Side-chain edits in a nanobody directed at an Alcaligenaceae antitoxin protein

The target is an antitoxin Xre/MbcA/ParS-like toxin-binding domain-containing protein from Alcaligenaceae, and the sequence used here may cover only one domain of it. The binder is a nanobody (VHH) of 126 residues. All structures and binding effects described here are computed predictions, not measurements.

Target sequence: MSTTALLEEQRRVKEIARQIFGNEQKTTRWFTTPKERFGGRSPQQMSETTEGLQQVEQLLIALQEGYF

Starting nanobody sequence: QVQLVESGGGLVQPGGSLRLSCAASGSDFSISIMGWYRQAPGKQRELVAHIRPGGGTDYADSVKGRFTISRDNAKNTVYLQMNSLKPEDTAVYYCNEEDTYDLDSDRFLGGGYYSWGQGTQVTVSS

Backbone model:
């Protein structure tokens, strides 16, 4: 995946988060907070690869649908 | 402990409308499946509607088509628009969560995260 294509996908995924968290501050905090489910990496760090970004998106979709 | 505050109740004639609001006190970093409930005198509290963080909704059959639940995630507020009100809608209305996700801890907390509020009275009579 090209650098431009990855950046566009990162923006799309971040918008999903923004819609359910309600504001930019909560969204940024969530993306920068390390998570045990990601081996201590943050969602932002996970998003640096195509596979990591897909895992971040899957978590956000689950949150959106209320599959806690 | 986070408190939920319901408002917007009142006395209306049959066929009237009311809009209820539910806000959490204080700040938090969570998202929840939120529900509206009601309890009439001598009856058990019953679910009226719930709404998922992404906006998906479900309604009790008795209110479907007349009530609309909505949320404003930026304000951490949930609403219940009640149209075509009937005397059998008379009750105290409460909001509470079905389940909660804590953004900071990345934990799924289940029900019981919020305390029940005092509720808001809705009375429908001619």
């Amino acid at each position: 995946m090209s650098t431009t294509a990855l950046l566009e996908e990162q923006r799309r995924v971040k918008e999903i988060a923004r819609q359910i968290f309600g504001n930019e501050q909560k969204t940024t905090r969530w993306f920068t907070t390390p998570k045990e489910r990601f081996g201590g990496r943050s969602p932002q760090q996970m998003s640096e690869t195509t596979e990591g970004l897909q895992q971040v998106e899957q978590l956000l979709i689950a949150l959106q649908e209320g599959y806690f | 402990q986070v408190q939920l505050v319901e408002s917007g109740g009142g006395l209306v004639q049959p066929g009237g409308s009311l809009r209820l609001s539910c806000a959490a006190s204080g700040s938090d970093f969570s998202i929840s499946i939120m529900g509206w409930y009601r309890q009439a005198p001598g009856k058990q509290r019953e679910l009226v509607a719930h709404i998922r963080p992404g906006g998906g909704t479900d309604y009790a059959d008795s209110v479907k088509g007349r009530f609309t639940i909505s949320r404003d995630n930026a304000k951490n507020t949930v609403y219940l628009q009640m149209n075509s009100l009937k005397p059998e809608d008379t009750a105290v209305y409460y909001c509470n969560e079905e389940d909660t996700y804590d953004l900071d801890s990345d934990r799924f907390l289940g029900g019981g995260y919020y305390s029940w509020g005092q509720g808001t009275q809705v009375t429908v009579s001619s």

The site combines helices and loops of the target. The helices contribute hydrophobic I20, F21, W30, L59 and L63, together with polar or charged Q19, Q25, K26, R29, Q64 and E65. The loops add G22, T33, K35, R37, G66, Y67 and F68. Residues are numbered sequentially along each chain, not by an antibody scheme.

In the starting model, the nanobody's CDR1 lays F29, I31 and I33 against the site, while CDR2 meets target Q64 and E65. Framework residue N73 hydrogen-bonds to the backbone of target Q19 and I20. CDR3 brings Y101, L103 and F108 to the hydrophobic surface, and its D104 and D106 form salt bridges with target R29 and R37, respectively. Each variant carries an edit to the nanobody and is compared with the baseline, the best design up to that point.

Variant 1. L103→F is predicted to be severely damaging. In the baseline, this CDR3 leucine rests against the aromatic side chains of target F21 and W30, but with phenylalanine the nanobody cannot be placed reliably. The edit preserves hydrophobic character, so the likely problem is shape: a larger, rigid ring may not fit where the branched leucine does.

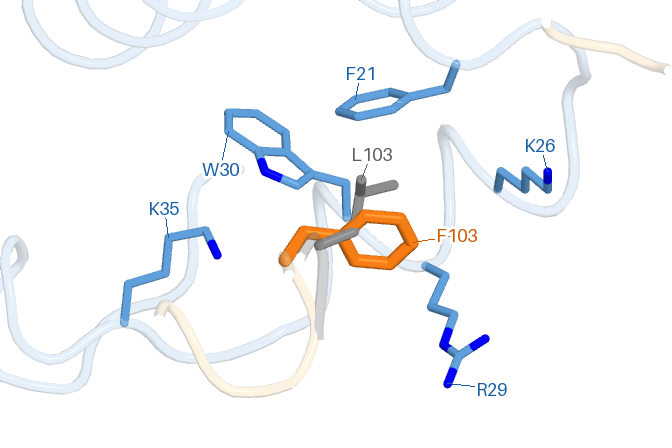
L103→F near target F21, K26, R29, W30 and K35, with the old side chain in gray, the new one in orange and target residues in blue. In every panel, a dashed line is a polar contact in that particular model; only those that persist from model to model count as bonds in the text.

Variant 2. With D99→E, the modelled interaction gets much weaker. D99 lies in CDR3 and has no persistent contact with the target, yet lengthening it by a methylene group leaves the binding arrangement uncertain. Interface contacts do not explain this result. One possibility is that the shorter acid helps hold CDR3 in shape.

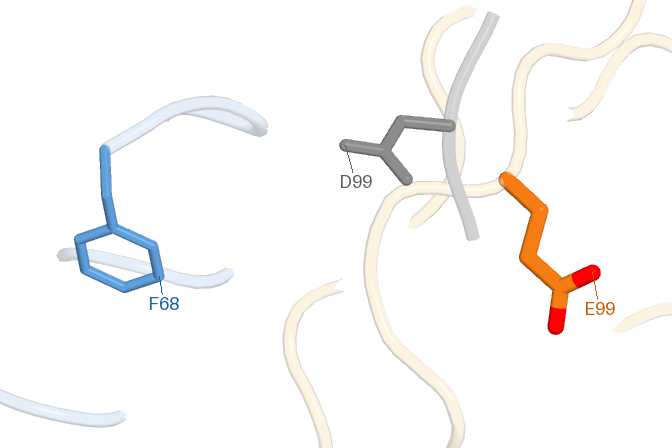
D99→E, shown with target F68.

Variant 3. F29→T ranks far lower than the baseline. The CDR1 phenylalanine lies against target K26 and R29, whose long side chains offer hydrocarbon surface beneath their charged ends. The threonine variant yields no dependable model of the complex. A small polar residue probably lacks the reach and the flat face needed to cover these side chains.

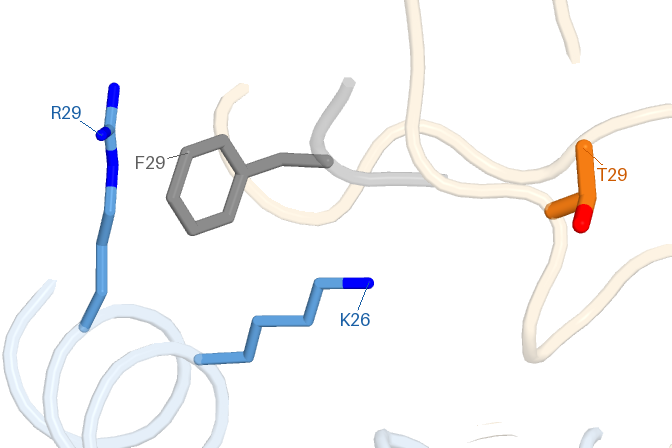
F29→T overlaid on the baseline pose, with target K26 and R29.

Variant 4. A large loss in predicted binding follows Y101→S. This CDR3 tyrosine hydrogen-bonds to target W30 and presses against target L63, whereas the serine variant has no well-defined position on the target. Serine retains a hydroxyl but holds it much closer to the backbone. It presumably can neither reach the same partner nor replace the ring's hydrophobic surface.

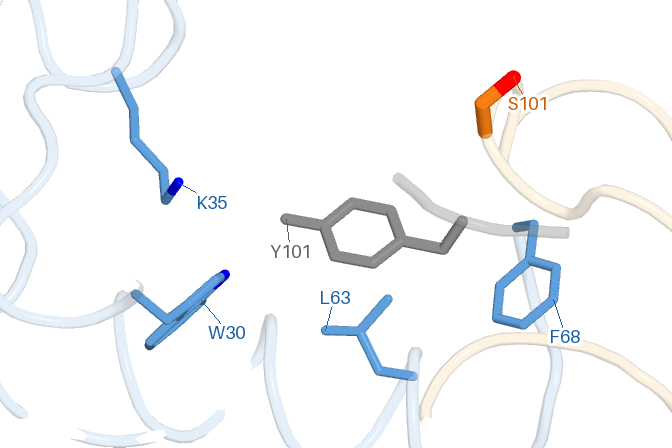
Y101→S overlaid on the baseline pose, with target W30, K35, L63 and F68.

Variant 5. R52→Q makes the modelled interaction much weaker. The CDR2 arginine sits against target E65, placing a positive side chain beside a negative one. With glutamine, the prediction does not settle on a trustworthy complex. Glutamine is polar but shorter and neutral, which suggests that charge, reach or both matter here.

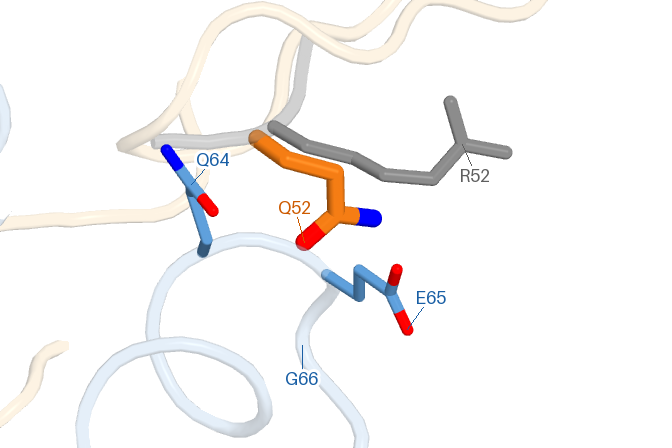
R52→Q, shown with target Q64, E65 and G66.

Variant 6. R52→Y is predicted to be highly damaging. The baseline's contact between arginine and target E65 has no counterpart to inspect, because the variant's placement is unreliable. Tyrosine supplies bulk and a hydrogen-bonding group, but these apparently do not substitute for a flexible, positively charged side chain next to the glutamate.

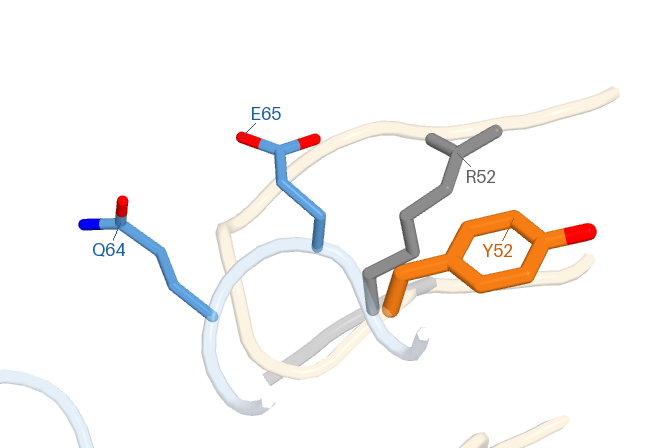
R52→Y overlaid on the baseline pose, with target Q64 and E65.

Variant 7. The design carrying Y101→F ranks far lower. Phenylalanine keeps the ring that meets target L63 in the baseline and removes only the hydroxyl, yet no convincing complex emerges. The hydrogen bond to target W30 is therefore probably important. Read alongside the serine variant, this suggests that the position needs both the hydroxyl and the ring that positions it.

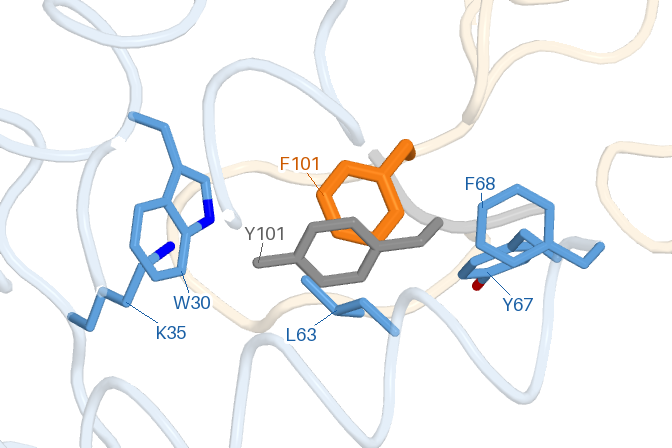
Y101→F, shown with target W30, K35, L63, Y67 and F68.

Variant 8. S30→V is predicted to be advantageous. The CDR1 serine only grazes target K26, and the valine makes no lasting contact with the target in this model. Elsewhere, nanobody I33 gains contact with target Y67, while nanobody I31 loses contact with target L63. These changes do not clearly account for the gain, although a β-branched residue might restrict CDR1 to a useful conformation. V30 is carried forward into the new baseline.

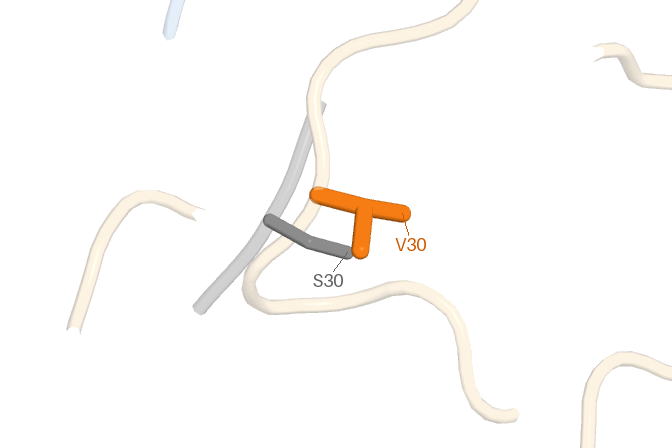
S30→V, with no target residue close enough to be drawn.

Variant 9. R52→P ranks far below the new baseline. In that baseline, the arginine both lies against target E65 and hydrogen-bonds to its backbone. The proline variant cannot be positioned with any certainty. Proline has no charge or hydrogen-bond donor and may also distort CDR2. As with glutamine and tyrosine, the loss of a long, positive side chain beside target E65 is a plausible cause.

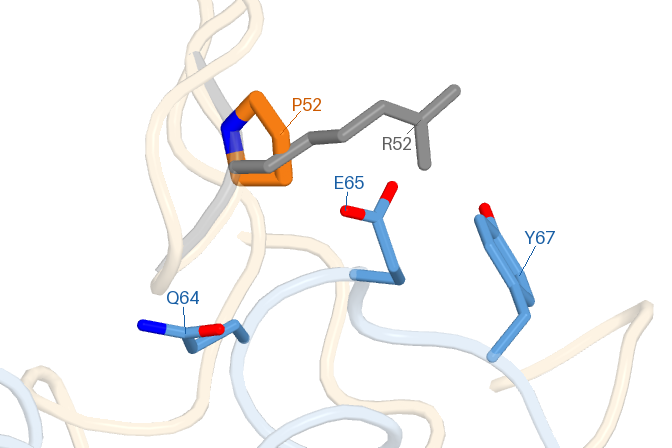
R52→P overlaid on the baseline pose, with target Q64, E65 and Y67.

Variant 10. With F108→W, the modelled interaction gets stronger. The CDR3 phenylalanine contacts target L59, L63 and F68, while tryptophan keeps L63 and F68 and exchanges L59 for G66. Its broader ring may suit the exposed backbone at this glycine. Nanobody L103 also gains contact with target K26 and a backbone hydrogen bond to target K35.

Some contacts are given up: the backbone hydrogen bond from nanobody D28 to target K26, the contact of nanobody I33 with target Y67, and the hydrogen bond from nanobody R52 to the backbone of target E65. The gain may thus reflect a small resettling of the interface as well as the larger ring. W108 joins V30 in the baseline.

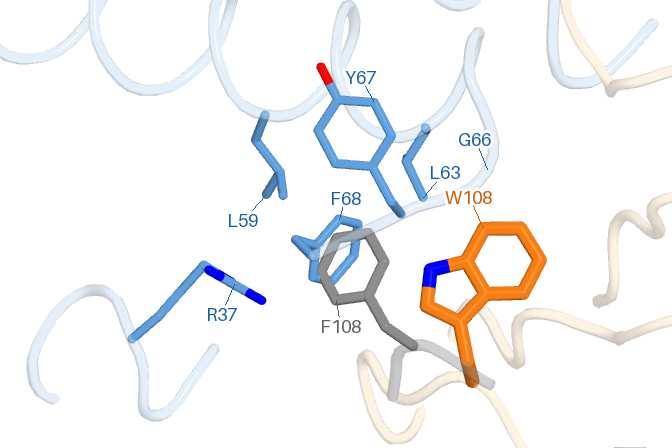
F108→W, shown with target R37, L59, L63, G66, Y67 and F68.

Variant 11. For L103→H, the prediction is a much weaker interaction. The leucine now fits against target F21, K26 and W30, with its backbone hydrogen-bonded to target K35. Histidine leaves the complex without a reliable arrangement. Its polarity may be unwelcome among these aromatic residues, but the nonpolar phenylalanine also fares badly, so a poor fit for flat rings is the simpler inference.

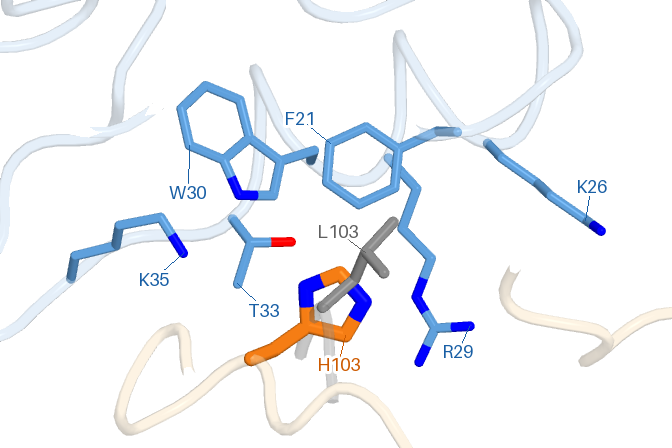
L103→H, shown with target F21, K26, R29, W30, T33 and K35.

Variant 12. I31→L ranks far lower. The CDR1 isoleucine contacts target F21, and leucine keeps that contact while also touching target I20. The contacts therefore do not explain the loss. The two residues are isomers, so the position of the branch may matter, either for close fit or for the conformation of CDR1. An added contact does not by itself mean better predicted binding.

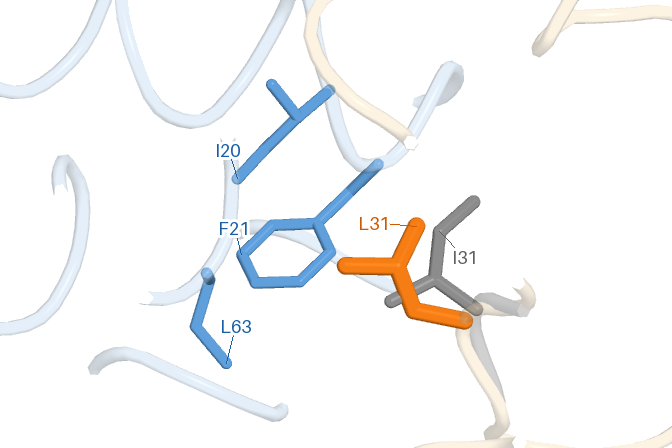
I31→L, shown with target I20, F21 and L63.

Variant 13. W108→I weakens the modelled interaction. Tryptophan spans target L63, G66 and F68, whereas isoleucine reaches only F68. Nanobody F29 and L103 both lose contact with target K26, and nanobody N73 loses its hydrogen bond to the backbone of target I20. The backbone hydrogen bond from nanobody D28 to target K26 returns, without making up the difference. The smaller side chain probably covers too little of this patch to seat the nanobody as well.

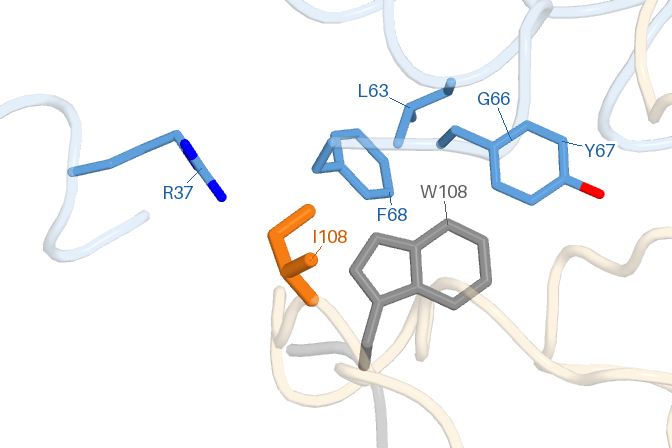
W108→I, shown with target R37, L63, G66, Y67 and F68.

Variant 14. F29→Y is predicted to be tolerated, ranking about level with the baseline. Tyrosine preserves the phenylalanine's contacts with target Q25, K26 and R29 and adds a hydrogen bond to Q25. That bond brings no clear benefit, perhaps because it replaces similar bonds to water. Given the threonine result, the aromatic ring appears to be the important feature. The baseline keeps F29.

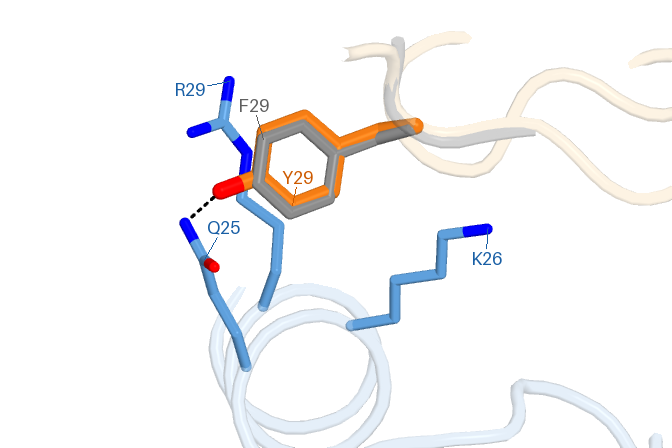
F29→Y, shown with target Q25, K26 and R29.

Variant 15. L103→P is predicted to be strongly damaging. Proline retains the contact with target F21 and the backbone hydrogen bond to target K35, but it no longer touches target K26 or W30. Nanobody Y101 also loses its hydrogen bond to target W30. Proline is probably too compact to fill the leucine's space, and its constrained backbone may displace the nearby tyrosine.

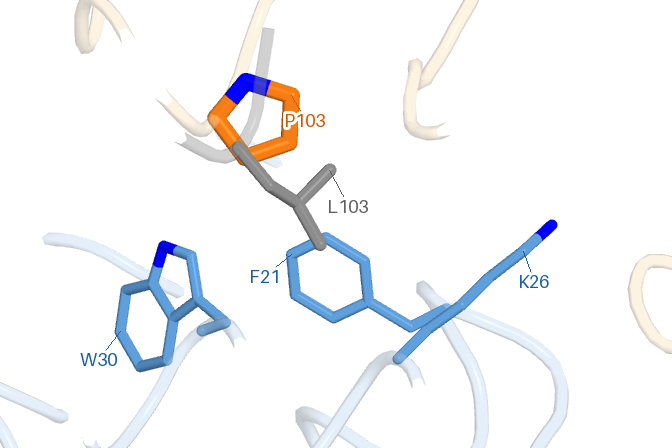
L103→P, shown with target F21, K26 and W30.

Variant 16. The design with W108→L ranks lower than the baseline. Leucine holds on to target F68 but gives up the tryptophan's contacts with target L63 and G66. Nanobody T100 picks up G66, but nanobody N73 loses its hydrogen bond to the backbone of target I20. Nanobody L103 loses both its contact with target K26 and its backbone hydrogen bond to target K35. The resemblance to the isoleucine variant suggests that this position benefits from a broad aromatic surface, beyond hydrophobicity alone.

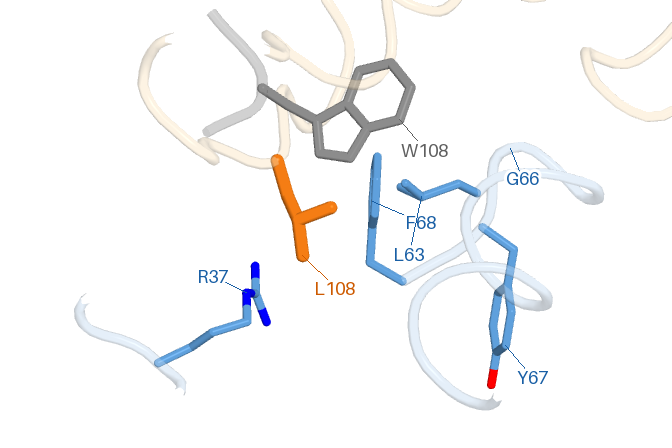
W108→L, shown with target R37, L63, G66, Y67 and F68.

The best design overall is variant 10, which carries S30→V + F108→W. It ranks far higher than the starting nanobody, and its interface is predicted with confidence. In the final model, nanobody R52 forms a salt bridge with target E65, and the backbone of nanobody V30 hydrogen-bonds to target K26.

Final nanobody sequence: QVQLVESGGGLVQPGGSLRLSCAASGSDFVISIMGWYRQAPGKQRELVAHIRPGGGTDYADSVKGRFTISRDNAKNTVYLQMNSLKPEDTAVYYCNEEDTYDLDSDRWLGGGYYSWGQGTQVTVSS

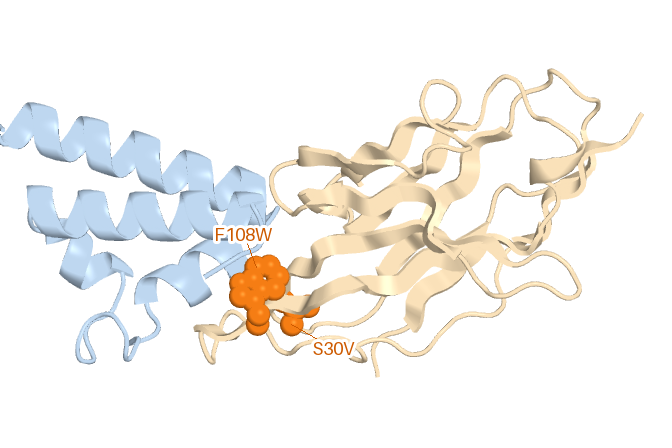
The whole final complex, with the target in pale blue, the nanobody in pale orange and the side chains that differ from the start as orange spheres.

Against this target, the predictions favor closely fitted hydrophobic side chains bordered by complementary charges. In CDR3, they favor tyrosine at 101 to hydrogen-bond with target W30, leucine at 103 against target F21 and W30, and tryptophan at 108 across target L63, G66 and F68. In CDR1, they favor phenylalanine or tyrosine at 29 over target K26 and R29, valine over serine at 30, and isoleucine at 31 against target F21. In CDR2, they favor arginine at 52 beside target E65. The final model also retains the salt bridges from nanobody D104 and D106 to target R29 and R37, and the hydrogen bonds from nanobody G54 and N73 to the target backbone, though no variant tests those positions.

The predictions disfavor flat rings or proline at nanobody position 103, smaller aliphatic residues at 108, threonine at 29 and the neutral replacements tried at 52. They also argue against assuming that a conservative edit is safe, since Y101→F, I31→L and D99→E each make the modelled interaction much weaker.